Substitutions in a minibinder against a Novosphingobium NTF2 family protein

The target is a nuclear transport factor 2 family protein from an unclassified Novosphingobium.

Target sequence: MDNANLEATLDYVKSRWDIVDCVNRYTRGMDRLDRESALSAFHEDAVLDYGVFVGSPAEFFDYFSELHRHHHHSTNHMICNHVCDLDGDAAHTETYFAVANNNVGDPPFSLAGGRYVDRFERRDGRWAIAARLCIGEWDATPGNELAETLIAKFKEVFSISRDRNDASYRRPLNVDPARIGTNIAV

Starting binder: MRRRMTAEELEEAFKEFKEQFREAKDTGDPDSVVRSFLRVLEDAAPDGDDDDGDAAALFLRFLRLV

Modelled complex:
């Protein structure tokens, strides 16, 4: 493989990873209410269409992160099948997602899912979303018999929050030495 | 008895929410604005799973996807 072919291959692989990473940073940002993480996935001039909302990423995050904070105790986005048509400095993607929500009030738990249909652009070496359609396809309210009890047990031993106090921000991440040899009792 | 919220009423309520939220971030209590908006939607939405076509119920279901 000559140097030109190797460079093109490495650029393709890195581009595919950077694109998927944008979707991950967006969903993590929504789940942790982390503005920097969520907005890092978008170009500033991006346009999002979520059905009942059409507008900029900054407006979207500022309104819906606060609605989420009061409507959900927690959310957990799951990024699934991802298809990417990459062409130079543009890419078009379809990403399936599901989200599990522990809710304030009723129903106490919900699932929902759909697809992100995105146009990505690379600008000054950075891949980010320039246009998004969020297509909702299903939701459900299954039973949630033990979730509060289990969640409470984990909150007793780990720092779990929707801010920068969440354990996922610790650097370096360590297991608390006082926890070695202990168990969560049930 | 609860009144059903029309799509036009939801649009107006959401516009008012956005304006009040922006103002409250600088000079007020944004948590109160958010709670009031959610309560308006919850009070307008029908009980249980009878939410077809009701704008408040659909917005609350929309929040499951975001």
């Amino acid at each position: 493989m000559d140097n030109a072919n190797l460079e093109a291959t490495l650029d393709y692989v890195k581009s595919r990873w950077d694109i998927v990473d944008c979707v991950n940073r967006y969903t993590r940002g929504m789940d942790r209410l982390d503005r920097e993480s969520a907005l890092s996935a978008f170009h500033e001039d991006a346009v999002l269409d979520y059905g009942v909302f059409v507008g900029s990423p900054a407006e979207f995050f500022d309104y819906f992160s606060e609605l989420h904070r009061h409507h959900h105790h927690s959310t957990n986005h799951m990024i699934c099948n991802h298809v990417c048509d990459l062409d130079g400095d543009a890419a078009h993607t379809e990403t399936y997602f599901a989200v599990a929500n522990n809710n304030v009030g009723d129903p106490p738990f919900s699932l929902a899912g759909g697809r992100y249909v995105d146009r990505f652009e690379r600008r000054d070496g950075r891949w980010a979303i320039a246009a998004r359609l969020c297509i909702g396809e299903w939701d459900a309210t299954p039973g949630n018999e033990l979730a509060e009890t289990l969640i409470a047990k984990f909150k007793e031993v780990f720092s779990i929050s929707r801010d920068r106090n969440d354990a996922s921000y610790r650097r370096p991440l360590n297991v608390d030495p006082a926890r070695i040899g202990t168990n969560i009792a049930v | 008895m609860r009144r059903r919220m029309t799509a036009e009423e939801l649009e107006e309520a959401f516009k008012e929410f956005k304006e009040q939220f922006r103002e409250a971030k600088d000079t007020g209590d944004p948590d109160s604005v958010v709670r009031s908006f959610l309560r308006v939607l919850e009070d307008a939405a029908p009980d249980g799973d009878d939410d077809d076509g009701d704008a408040a119920a659909l917005f609350l279901r929309f929040l499951r996807l975001v």

All structures and binding effects described here are predicted by computation, not measured in the laboratory.

The first variant, F14→N/R22→G, is strongly disfavored by the calculation. In the starting baseline, the binder's first helix lays F14 against target F64 and hydrogen-bonds to target Y63 through R22. The variant cannot be placed reliably, plausibly because asparagine replaces a nonpolar ring while glycine removes the hydrogen-bonding side chain and loosens the helix.

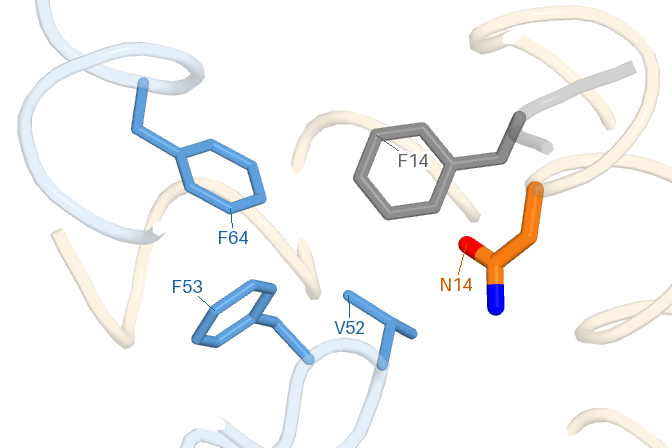
F14→N, overlaid on the earlier design's pose near target V52, F53 and F64, with the old side chain gray, the new orange and target residues blue. The close-ups each come from a single predicted structure, whose polar contacts are dashed; some don't hold up in repeat predictions, and the text doesn't count them.

With R35→W/E42→V/R64→Q/V66→N, predicted binding is sharply reduced. No dependable pose emerges, so blame is hard to assign. Glutamine cannot keep R64's salt bridge to target D139, and asparagine seems ill suited to the terminal V66 site among target F60, F64 and H68.

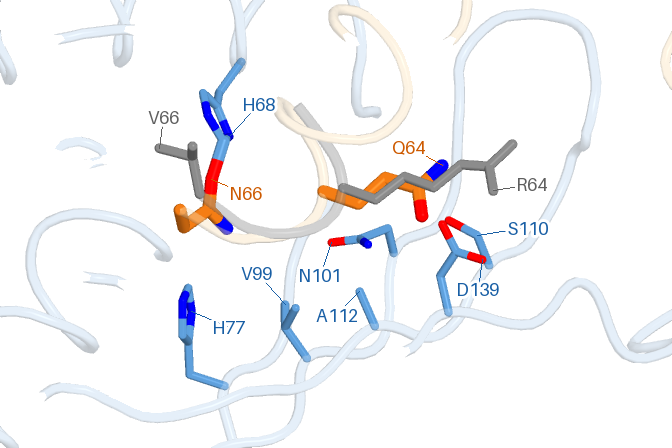
V66→N and R64→Q with target H68, H77, N101 and D139.

F62→E/R64→K underperforms in silico. Lysine preserves arginine's contacts, including the bridge to target D139, so suspicion falls on position 62 in the third helix. Phenylalanine there meets target Y50, V52 and F64, whereas glutamate reaches only V52 and brings charge to a nonpolar patch.

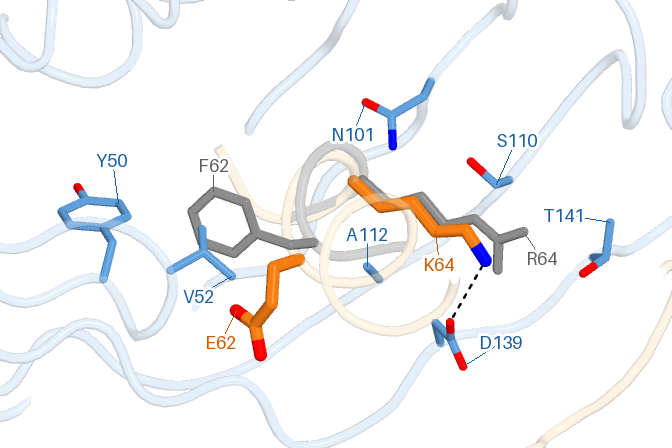
R64→K and F62→E with target Y50, V52, N101 and D139.

The predicted effect of D31→A/E42→R is positive, and this variant becomes the baseline. Both positions lie in the second helix. Alanine gives up a salt bridge to target R69 and most contact with H70, but removes a negative charge beside target E66. Arginine hydrogen-bonds to target H71, which glutamate only grazed. Relieved repulsion, the new bond or both could account for the gain.

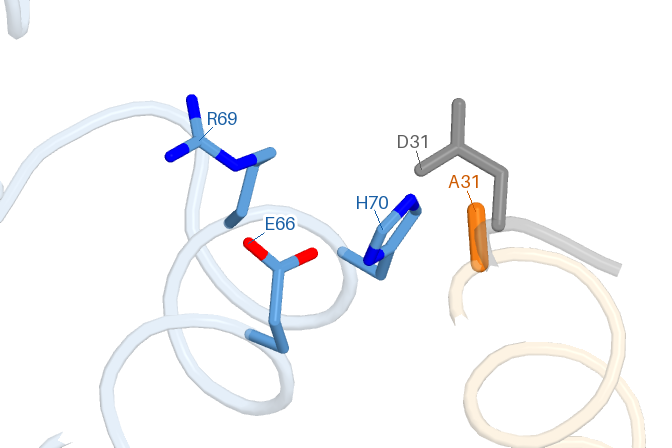
D31→A with target E66, R69 and H70.

F37→P/F62→L is predicted to be highly deleterious. The baseline's F37 rests against target L67, and the variant has no trustworthy pose. Proline probably disrupts the second helix, so this says little about leucine at 62.

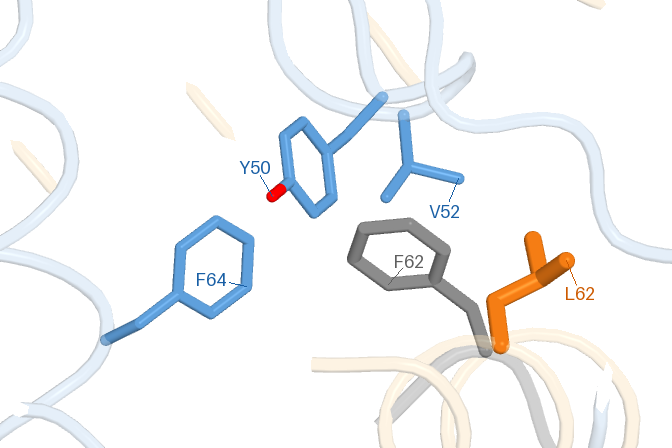
F62→L with target Y50, V52 and F64.

Predicted binding is essentially unchanged by R22→M/V66→T, and the baseline stays. Methionine trades the hydrogen bond to target Y63 for nonpolar contact. Threonine, shaped like valine, stays against target F60 and F64, reaches Y50 and hydrogen-bonds to H68, while its backbone bond moves from target H77 to Y26. These gains may offset binder F62 losing target Y50 and F64.

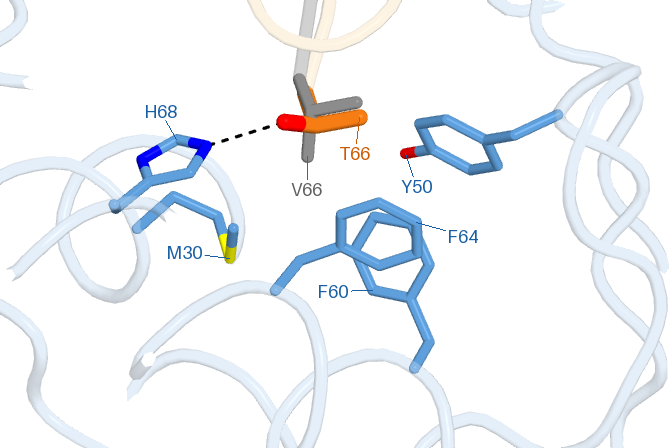
V66→T with target Y50, F60, F64 and H68.

R35→Y/F37→W has a large negative predicted effect. Despite their size, the new rings only brush target H70 and L67, which the old side chains lay against. Binder F17 also loses target Y63, and F62 loses Y50 and F64, suggesting that the bulk shifts how the helices sit.

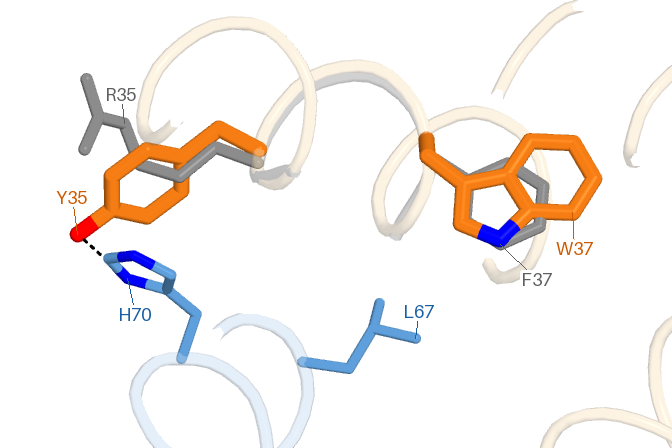
R35→Y and F37→W with target L67 and H70.

The calculation heavily disfavors F14→G/F21→L/A31→G/L63→T. In the baseline, F14 covers target F64, F21 lies along target D62, Y63 and E66, and L63 meets target F64, L67 and H71. Every substitution shrinks a side chain and two put glycine in helices, so lost packing and a weaker fold may both explain why no credible complex is modelled.

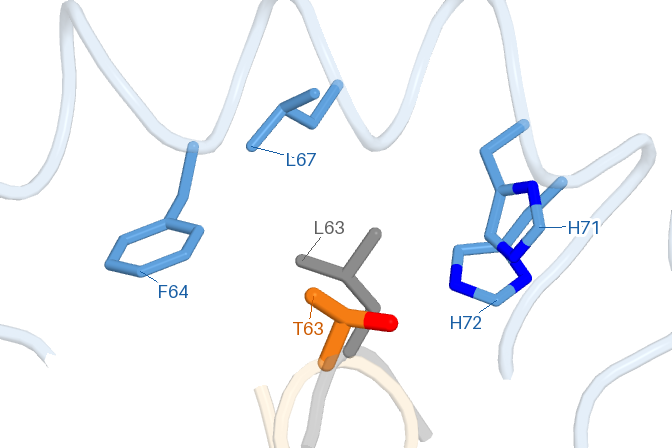
L63→T with target F64, L67, H71 and H72.

R2→S/K18→M/P30→R/L65→F outperforms the baseline in silico and replaces it. Positions 2 and 30 have no lasting target contact. Methionine at 18 keeps target Y63 and adds F53, fitting partners for a nonpolar chain. Phenylalanine at 65 stays over target strand residues A112, G113 and G136, giving up F97 but reaching W138 and D139. Glycines leave room that a flat ring can plausibly fill. The added packing may outweigh the lost salt bridge between binder K25 and target D62, though no substitution is isolated.

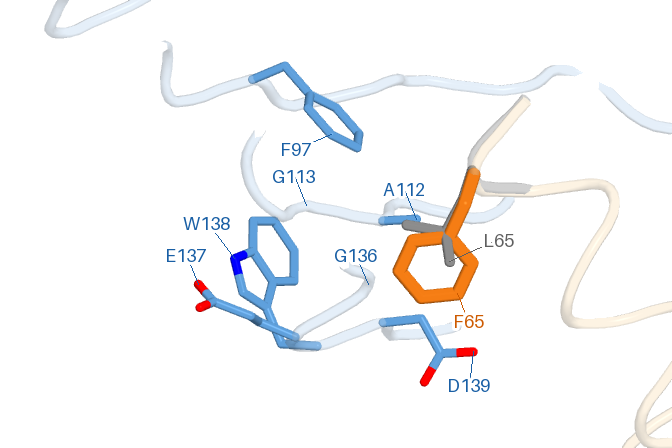
L65→F with target F97, A112, G113, G136, W138 and D139.

For F21→W/L38→F/D49→H/R61→N, predicted binding is greatly reduced. The pose is too uncertain to read. Larger rings may crowd the target helix at position 21 and at 38, where leucine fits against target L67, H70 and H71. Asparagine also forfeits R61's salt bridge to target D139, while loop residue D49 has no regular contact to lose.

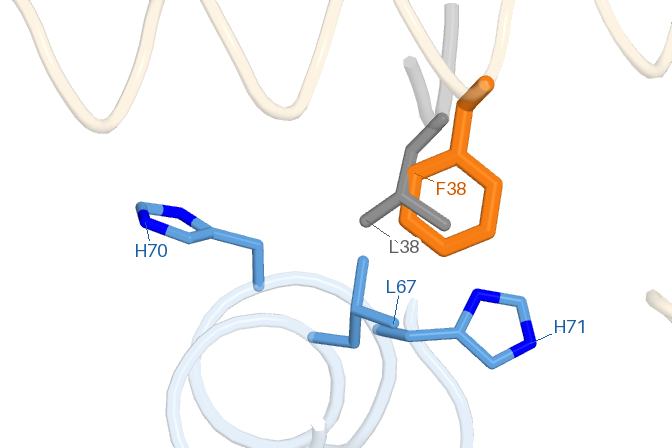
L38→F with target L67, H70 and H71.

A31→L/F65→L is predicted to be deleterious. Leucine at 31 gains contact with target H70, while leucine at 65 recovers target F97 but loses W138 and D139. This fits a preference for phenylalanine at 65, although position 31 could also contribute.

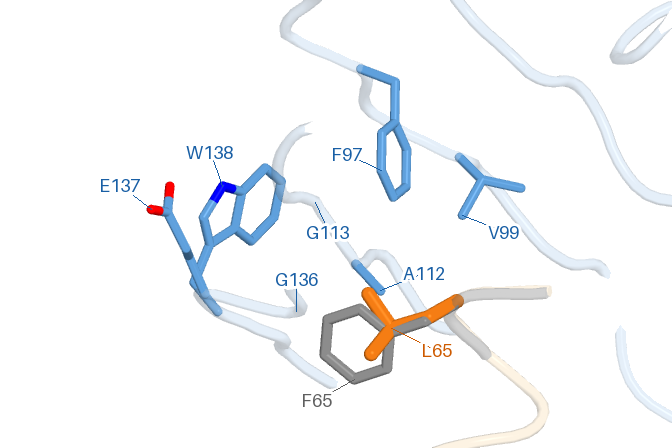
F65→L with target F97, A112, G113, G136 and W138.

M1→G/V34→S is favored by the calculation and is carried forward as the baseline. Position 1 has no persistent target contact. Serine at 34 keeps target E66 but loses valine's contacts with L67 and H70, and binder L63 also loses L67. A small polar residue may suit the neighboring glutamate, but the contacts do not explain the gain.

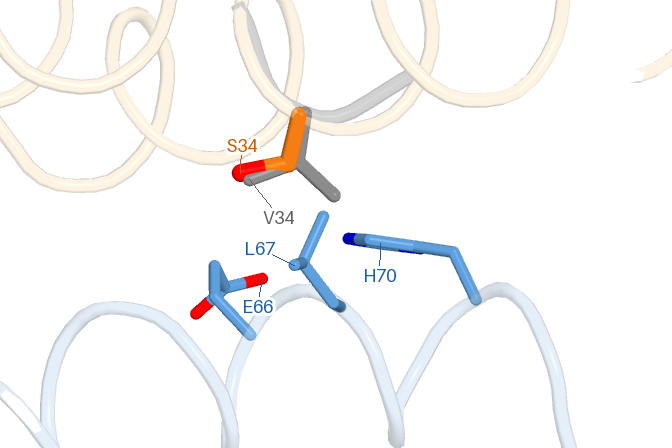
V34→S with target E66, L67 and H70.

S32→T/R35→K is predicted to be roughly neutral, leaving the baseline in place. Neither residue at 32 engages the target, and lysine lies against target H70 as arginine does, consistent with either long, flexible side chain serving.

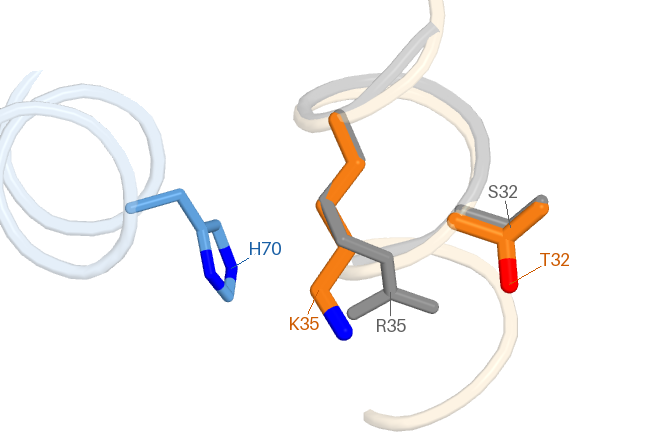
R35→K and S32→T with target H70.

M18→I/L38→Y/R42→L/L63→W underperforms badly in silico. Isoleucine loses target Y63, and leucine at 42 loses the hydrogen bond to target H71. Tyrosine bonds to H71 instead but abandons L67 and H70, while tryptophan trades H71 for L67. Binder F14 parts from target F64, and F17 and F37 from L67, suggesting that the larger rings pry the interface apart.

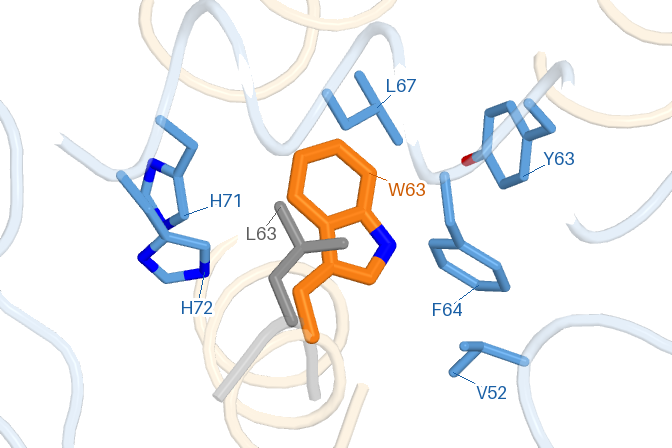
L63→W with target F64, L67 and H71.

The predicted effect of F59→H/F62→Y is strongly negative. Histidine keeps target V52 and adds a hydrogen bond to Y63, but tyrosine loses target Y50 and F64. Binder F14, F17 and M18 also lose contact with target F64, L67 and Y63, respectively. Polar groups seem poorly accommodated here, and a new salt bridge from binder R22 to target E59 does not compensate.

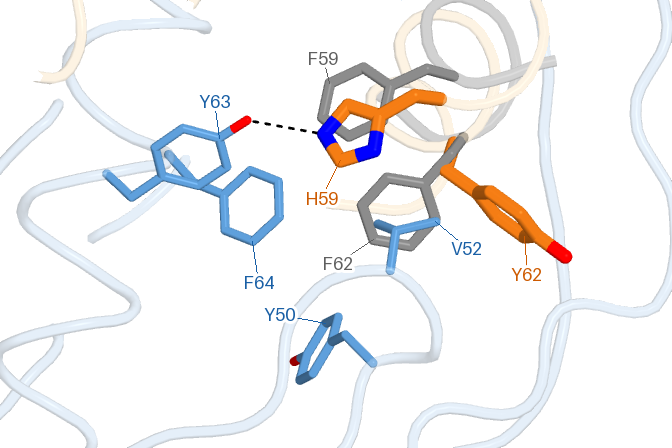
F59→H and F62→Y with target Y50, V52, Y63 and F64.

The best design overall carries M1→G/R2→S/K18→M/P30→R/D31→A/V34→S/E42→R/L65→F. Its predicted binding is greatly improved over the start, and its interface is modelled with confidence.

Final binder: GSRRMTAEELEEAFKEFMEQFREAKDTGDRASVSRSFLRVLRDAAPDGDDDDGDAAALFLRFLRFV

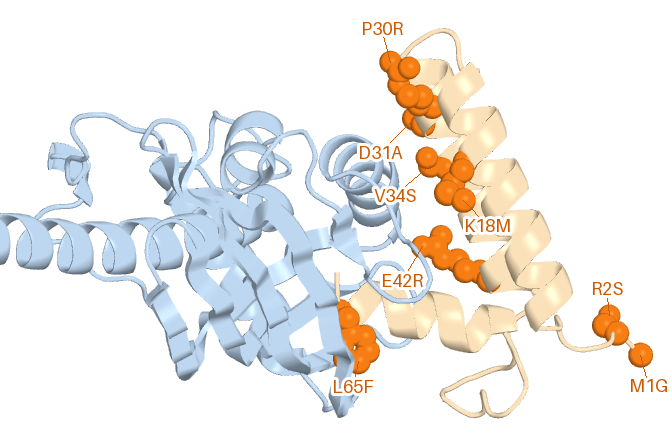
The final complex, with the target pale blue, the binder pale orange and side chains that differ from the start as orange spheres.

The predictions favor nonpolar coverage of target Y50, V52, F53, Y63, F64 and L67, supplied by binder phenylalanines 14, 17, 21, 37, 59 and 62, M18, and leucines 38 and 63. At the binder's C-terminus, they favor a positive residue at 64, alongside R61, for target D139, phenylalanine at 65 over target G113 and G136, and valine or threonine at 66. Near target E66, H70 and H71, they favor small uncharged residues at binder 31 and 34, arginine or lysine at 35, and arginine at 42.

The calculations argue against helical glycine or proline, polar replacements for F14, F59, F62 or L63, and larger rings at 21, 37, 38 or 63. Because every variant combines substitutions, each single-position preference remains an inference.